Researcher: The surface this nanobody covers is a patch of helix and strand on a bacterial ABM domain-containing protein, where greasy side chains lie beside charged ones.

The target: MVTHLHVGFKIKNYEQWKQGYDASAKLRKASGEISFQVFRNVDDPNTVTVLSAQKSAEKVQAFLDSPDLKARMKAAGIIEMGRMLIMEQMDSGTH

The starting nanobody: QVQLVESGGGLVQAGGSLRLSCAASRRRVILLAMAWFRQAPGKEREFVAKIRIYLGDTTYGDSVKGRFTISRDKGKNTVYLQMDSLKPEDTAVYYCAARNEWSDKSPEEQFDYWGQGTQVTVSS

What holds them together?

Modeller: Numbering each chain sequentially, without an antibody scheme, CDR1's Ile30 and Leu32 and CDR2's Tyr54 and Leu55 cover hydrophobic target residues, including Met73, Met81 and Met84. Binder Arg52 and Arg99 form salt bridges with target Glu80, while CDR3's Glu101 and Trp102 lie by the same strand. All structures here are predicted, and every verdict on binding is computed from them rather than measured.

Researcher: Each round makes swaps in the incumbent, the best design so far. Is binding preserved with Tyr54Met, Leu55Asp and Gly56Gln?

Modeller: No, it's predicted to fall. The variant has no reliable placement, so its contacts are unknown. In the incumbent, Tyr54 covers target Leu64 and those methionines, Leu55 meets Met73 and Glu80, and Gly56 grazes Lys70. Losing the ring or putting an acid near Glu80 could hurt, but these CDR2 swaps can't be separated.

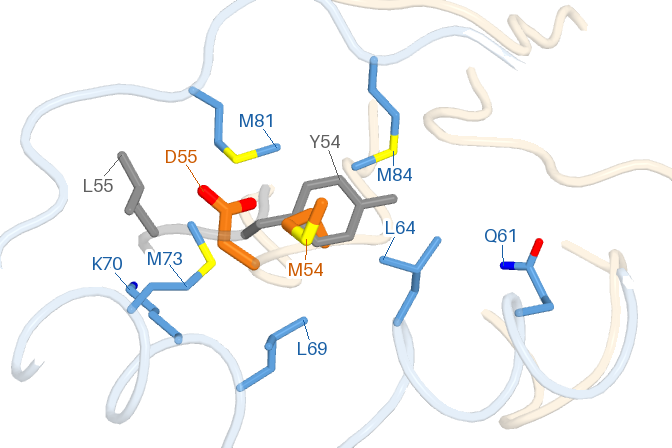
Tyr54Met and Leu55Asp near target Leu64, Met73, Met81 and Met84, with old side chains gray, new ones orange and target residues blue. Only one of the repeated predictions is pictured each time, with dashes for its possible hydrogen bonds; some don't hold up in repeat predictions, and the text doesn't count them.

Researcher: Do Glu101Gln and Trp102Pro make a better binder?

Modeller: Yes, by prediction, and this becomes the incumbent. Gln101 still hydrogen-bonds to target Arg83, while Pro102 trades the tryptophan's Lys10 contact for Gly82 and keeps Glu80. Binder Arg26 gains a hydrogen bond to target Gln61, and Leu55 reaches Ile78 and Met81. A compact, stiffer CDR3 may sit closer to the strand, though neither swap has separate credit.

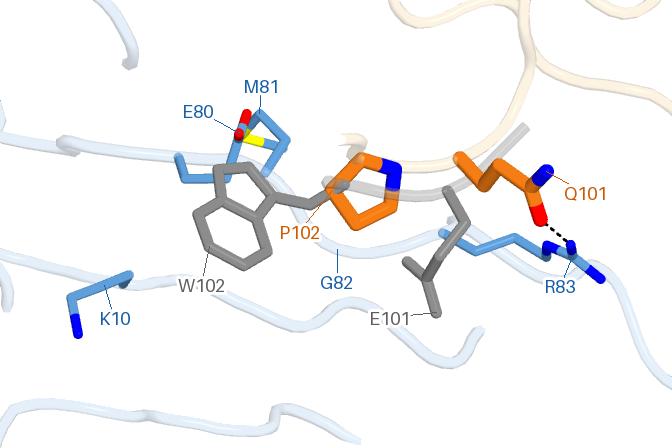
Glu101Gln and Trp102Pro beside target Lys10, Glu80, Gly82 and Arg83.

Researcher: Where do Arg28Tyr, Leu32Ile and Arg52Glu together stand against the incumbent?

Modeller: Behind it in the predictions. In CDR2, Glu52 gives up arginine's salt bridge to target Glu80 and its hydrogen bond to the Ile79 backbone. In CDR1, position 28 stays out of steady contact, and Ile32 adds target Met84 to Met81. Binder Asp57 gains a salt bridge to target Lys74. The lost arginine is a suspect, but it isn't isolated.

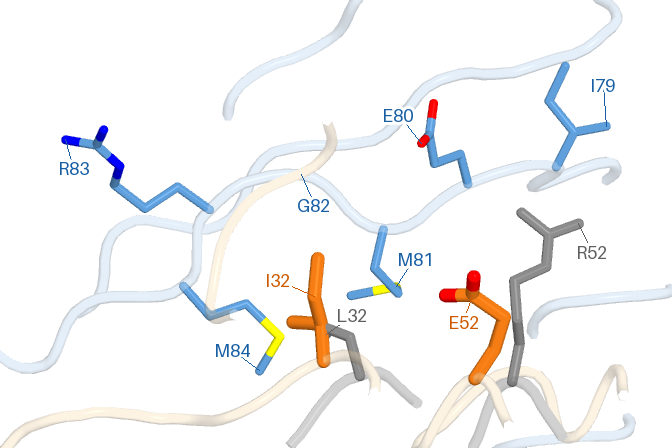
Leu32Ile and Arg52Glu near target Ile79, Glu80, Met81 and Met84.

Researcher: Rank Leu32Ile plus Asn100Thr against the incumbent: which binds more strongly?

Modeller: The incumbent is expected to. Leu32 rests against target Met81, whereas Ile32 only skims Met81, Gly82 and Met84. CDR3 position 100 brushes target Arg83 either way, so looser CDR1 packing seems the likelier cause.

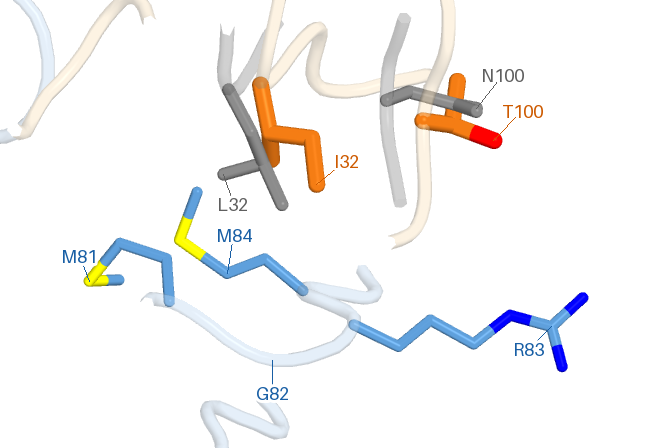
Leu32Ile and Asn100Thr alongside target Met81, Gly82, Arg83 and Met84.

Researcher: True or false: Arg26Lys with Leu55Tyr changes binding very little.

Modeller: False; predicted binding deteriorates sharply, and no dependable pose emerges. Binder Arg26 pairs with target Asp65 and hydrogen-bonds to Gln61, a double role that lysine may struggle to copy. Leu55 nestles against target Ile78 and Met81, where a tyrosine ring might not fit. Either could be responsible.

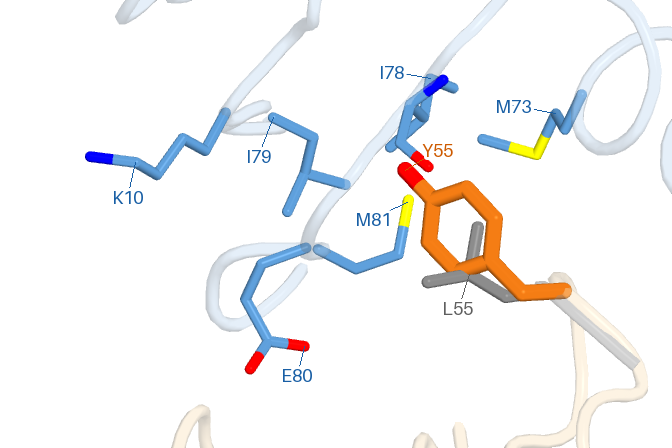
Leu55Tyr, overlaid on the earlier design's pose, near target Met73, Ile78 and Met81.

Researcher: Compare the Ile30Lys, Arg52Trp and Ser103Asn variant with the incumbent: which binds more tightly?

Modeller: The incumbent, by a wide predicted margin. The variant can't be positioned with confidence. Ile30 lies against target Leu64, Met84 and Ile86, an oily setting that should suit a charged lysine poorly. Trp52 also forfeits the salt bridge to target Glu80, which Ser103 only grazes, so the blame stays uncertain.

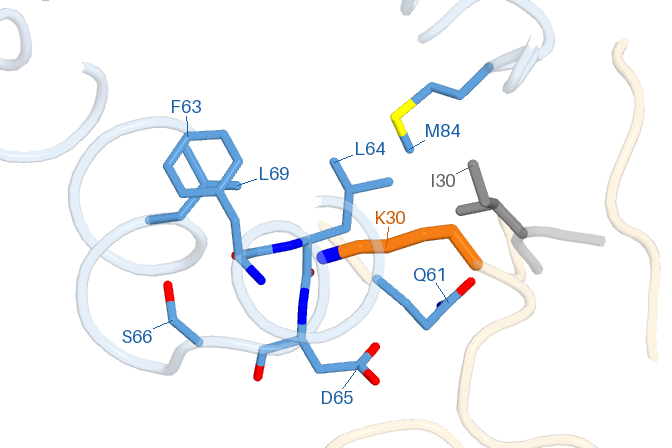
Ile30Lys, overlaid on the earlier design's pose, near target Gln61, Leu64 and Met84.

Researcher: Is binding preserved with Leu32Ile alone?

Modeller: No, the model has it reduced. Ile32 still meets target Met81, but Arg26 loses its bond to target Gln61 and Leu55 leaves Met81. Isoleucine branches nearer the backbone than leucine, which may disturb how the loops sit. This swap could account for the setbacks in both earlier rounds containing it.

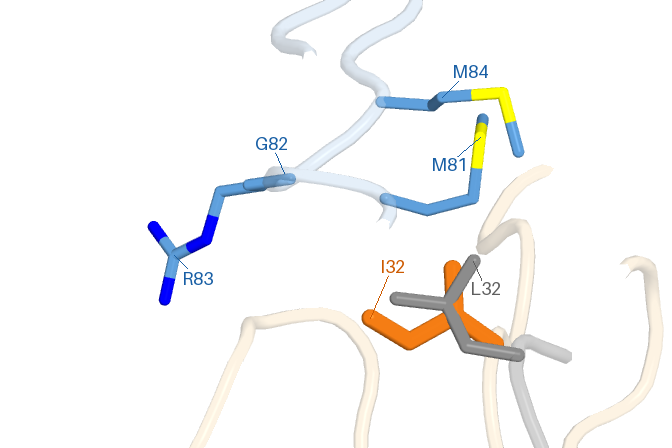
Leu32Ile next to target Met81, Gly82 and Met84.

Researcher: Do Arg28Tyr, Arg52Glu and Asn100Thr improve the binder?

Modeller: Yes, they're predicted to, and all are carried forward. Where Arg28 had no lasting contact, Tyr28 lies on target Ala57 and hydrogen-bonds to Glu58. Binder Ile30 adds target Leu85, Leu32 moves from Met81 to Met84, and Tyr54 picks up Met81. Glu52 and Thr100 hold no steady contact, so the salt bridge from position 52 is dispensable here. The broader CDR1 footprint plausibly helps, though the swaps share the credit.

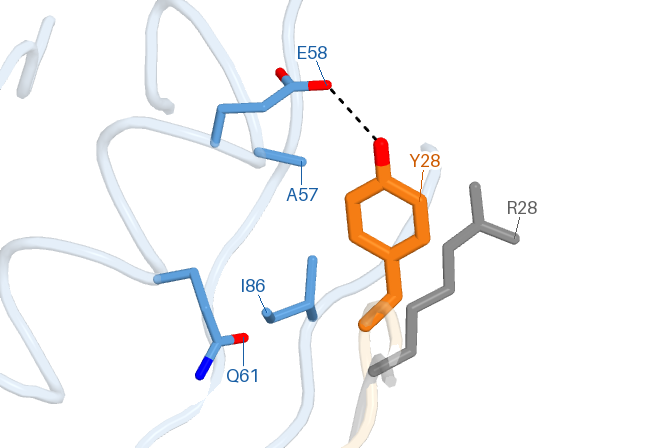
Arg28Tyr by target Ala57, Glu58, Gln61 and Ile86.

Researcher: Where does Val29Leu with Tyr54Ile stand?

Modeller: Far behind the new incumbent, as computed. CDR1 position 29 stays off the target. Ile54 keeps the target's methionines but loses Leu64 and Leu69, suggesting that the ring is needed to span this patch. Target Asp65 also exchanges Arg26 for binder framework residues Arg72 and Gly75, so the nanobody seems to shift.

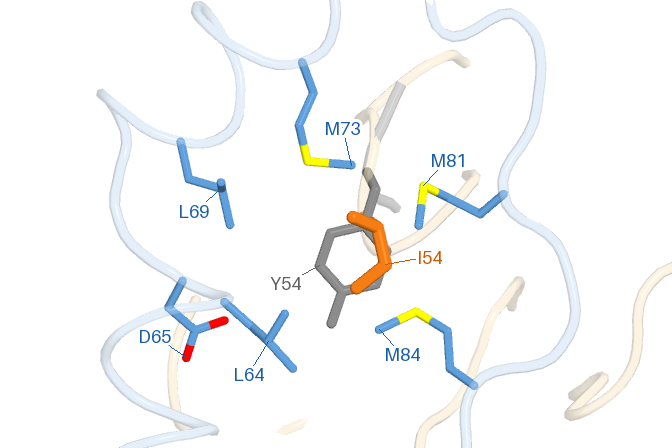
Tyr54Ile among target Leu64, Leu69, Met73, Met81 and Met84.

Researcher: Which binds more strongly, Ala33Asp or the incumbent?

Modeller: The incumbent has the stronger predicted binding. Neither side chain at this CDR1 position steadily touches the target, so contacts don't explain it. An acid beside Leu32 might unsettle the loop.

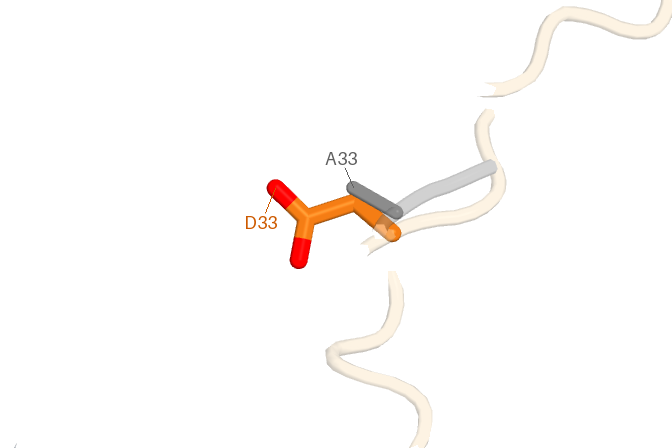
Ala33Asp, with no target residue near enough to draw.

Researcher: True or false: Gln110Glu makes little difference.

Modeller: True, in the model. This CDR3 position is clear of the target before and after, so the added charge has no evident partner to attract or repel. The incumbent keeps Gln110.

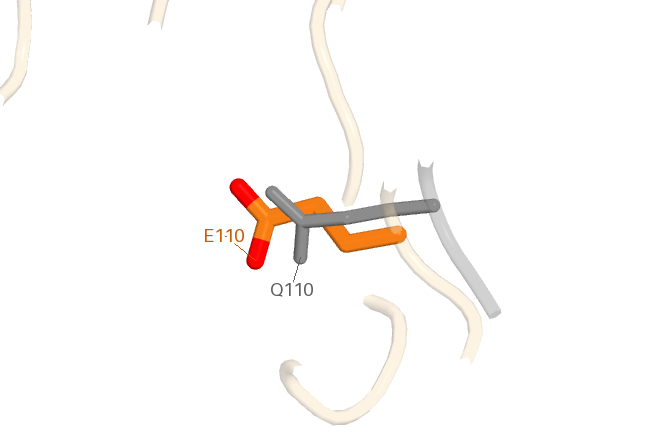
Gln110Glu, shown without target residues because none is close.

Researcher: Compare Tyr28Phe with the incumbent: which is tighter?

Modeller: Neither; the predictions look equivalent. Phe28 keeps the contact with target Ala57 but lacks the hydroxyl that bonds to Glu58, and Leu55 slips off target Met73. That hydrogen bond apparently adds little. Tyr28 stays.

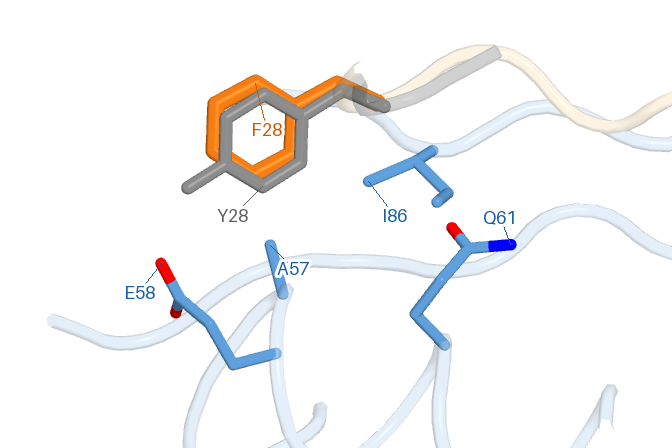
Tyr28Phe near target Ala57, Glu58 and Gln61.

Researcher: Is binding preserved with Val29Thr?

Modeller: Preserved and improved, by prediction, making this the incumbent. Thr29 has no steady target contact, just like valine. Its neighbours gain, however: the Arg27 backbone hydrogen-bonds to target Gln61, and Tyr28 extends onto Gln61 and Ile86. A polar residue of similar shape may help CDR1 settle against the helix.

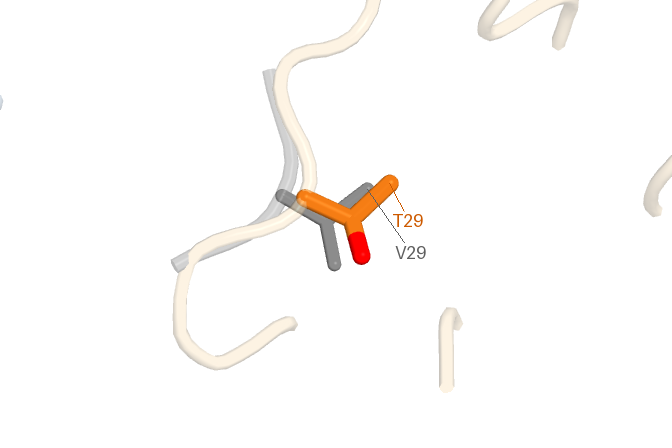
Val29Thr, with no target residue within drawing range.

Researcher: Do Arg26Thr, Tyr54Val and Leu55Ile make a better binder?

Modeller: No, a much worse one is predicted, with no trustworthy pose. Threonine can't make Arg26's salt bridge to target Asp65, and valine is far smaller than Tyr54. Leu55 now fits between target Met73, Lys74 and the stretch from Ile78 to Met81, where different branching may be awkward. Any of these could contribute.

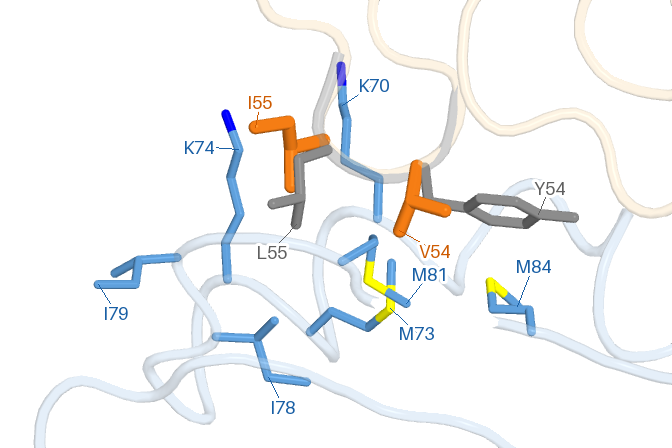
Tyr54Val and Leu55Ile, overlaid on the earlier design's pose, near target Met73, Lys74, Ile78 and Met81.

Researcher: Where does Glu108Ala stand?

Modeller: Level with the incumbent in modelled binding. Neither residue at this CDR3 position engages the target, which probably explains why removing the charge matters so little. The swap isn't kept.

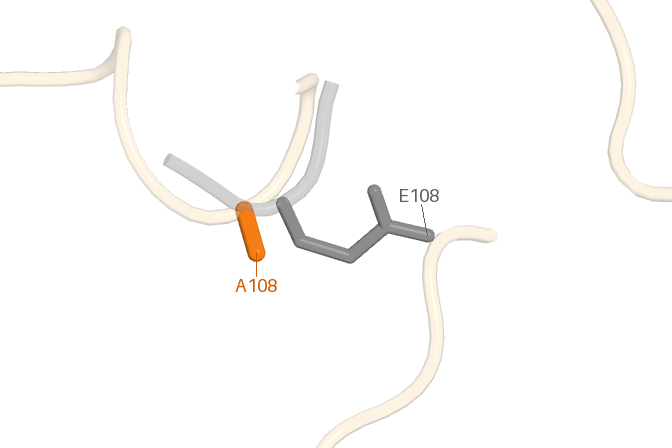
Glu108Ala, with no target residue close enough to show.

Researcher: Rank the Leu32Ile, Asp104His and Pro107Ser variant against the incumbent.

Modeller: The incumbent is predicted to bind more strongly. In CDR3, His104 removes an acid close to target Glu80 and brushes Lys10, while position 107 remains out of contact. Ile32 keeps target Met84, but Tyr54 loses Met73, Leu55 loses target Lys74, and the binder's own Lys74 leaves target Pro67. That echoes the loosening with Leu32Ile alone, which could mask any benefit from relieving the repulsion.

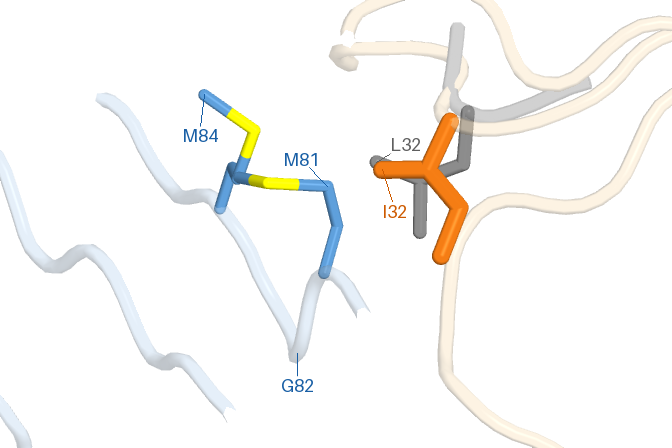
Leu32Ile beside target Met81, Gly82 and Met84.

Researcher: True or false: Tyr28Ile, Gly56Val and Gln101Leu barely alter binding.

Modeller: False; computed binding drops steeply, and the variant's placement is unresolved. Ile28 removes the ring lying across target Ala57, Gln61 and Ile86. Gly56 and Gln101 only skim target Lys70 and Arg83, respectively, but valine could strain a loop that relies on glycine's flexibility. No single cause is established.

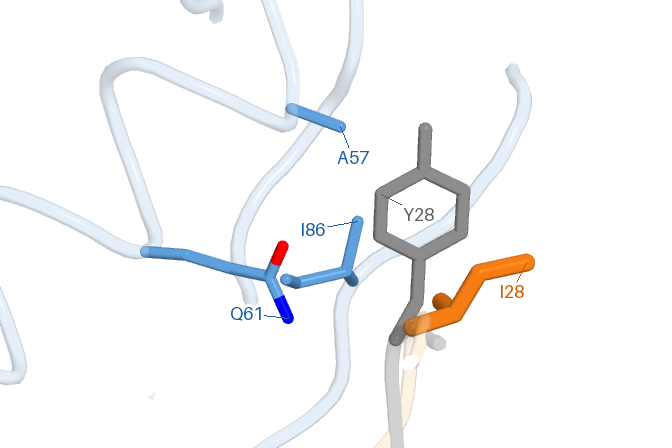
Tyr28Ile, overlaid on the earlier design's pose, by target Ala57, Gln61 and Ile86.

Researcher: Which binds more tightly, Tyr28Gln with Pro102Asn or the incumbent?

Modeller: The incumbent, and the predicted gap is large. The model finds no convincing arrangement for the variant. It gives up both the CDR1 ring and the proline resting on target Gly82 and Arg83. Flexible polar replacements may serve these surfaces poorly, but their effects are entangled.

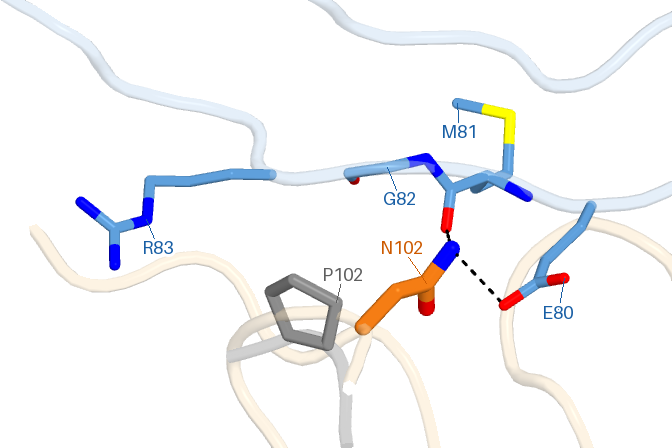
Pro102Asn alongside target Glu80, Met81, Gly82 and Arg83.

Researcher: Is binding preserved with Arg27Asn?

Modeller: No, it's expected to weaken. The backbone hydrogen bond from this CDR1 position to target Gln61 survives, so the contacts offer no explanation. Arginine's charge or its influence on loop shape might matter.

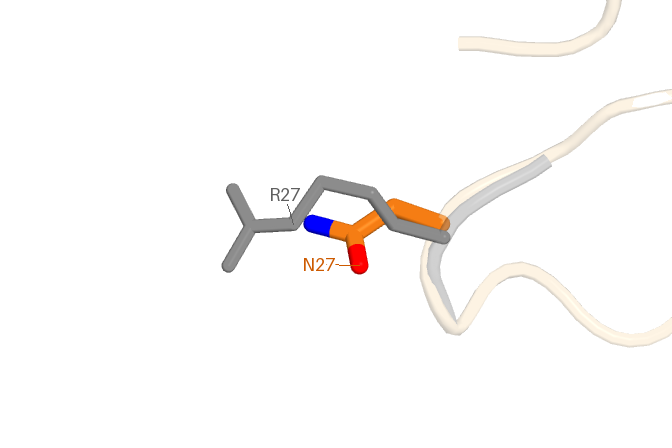
Arg27Asn, with no target residue near enough to appear.

Researcher: Which design comes out best overall?

Modeller: The one combining Arg28Tyr, Val29Thr, Arg52Glu, Asn100Thr, Glu101Gln and Trp102Pro. Its predicted binding is far better than the starting design's, though its interface is modelled with only moderate confidence.

Its sequence: QVQLVESGGGLVQAGGSLRLSCAASRRYTILLAMAWFRQAPGKEREFVAKIEIYLGDTTYGDSVKGRFTISRDKGKNTVYLQMDSLKPEDTAVYYCAARTQPSDKSPEEQFDYWGQGTQVTVSS

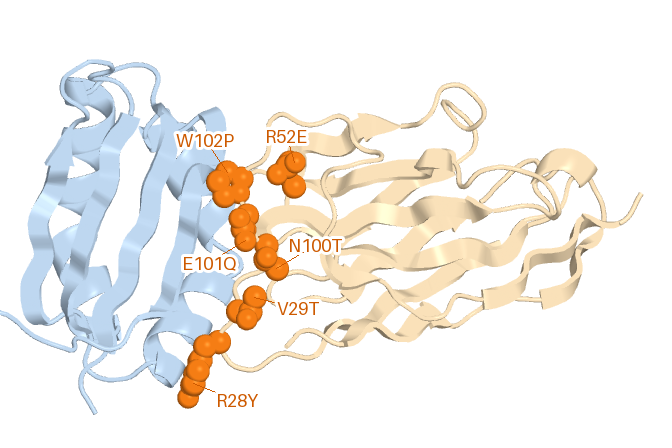
The whole final complex, with the target pale blue, the binder pale orange and side chains that differ from the start as orange spheres.

Researcher: So what does this target want from a binder?

Modeller: The predictions favor hydrophobic coverage from CDR1 and CDR2. Binder Tyr54 spans target Leu64, Leu69, Met73, Met81 and Met84, with Leu55 tucked between helix and strand. Ile30 covers target Met84 through Ile86, and position 32 prefers leucine to isoleucine. At 28, either tyrosine or phenylalanine serves against target Ala57.

Around that core, they favor arginine at 26, facing target Asp65, arginine at 27, threonine at 29, and the Gln101 and Pro102 pair by the strand. A salt bridge from 52 to target Glu80 is optional, and 108 and 110 tolerate the swaps tried.

They disfavor aspartate at 33, along with variants that shrink Tyr54, replace Leu55, put a charge at 30 or exchange the ring at 28 for isoleucine or glutamine. The warnings about 54, 55, 30 and 28 rest on combined swaps, so they are less certain than the preferences at 27, 29, 32 and 33.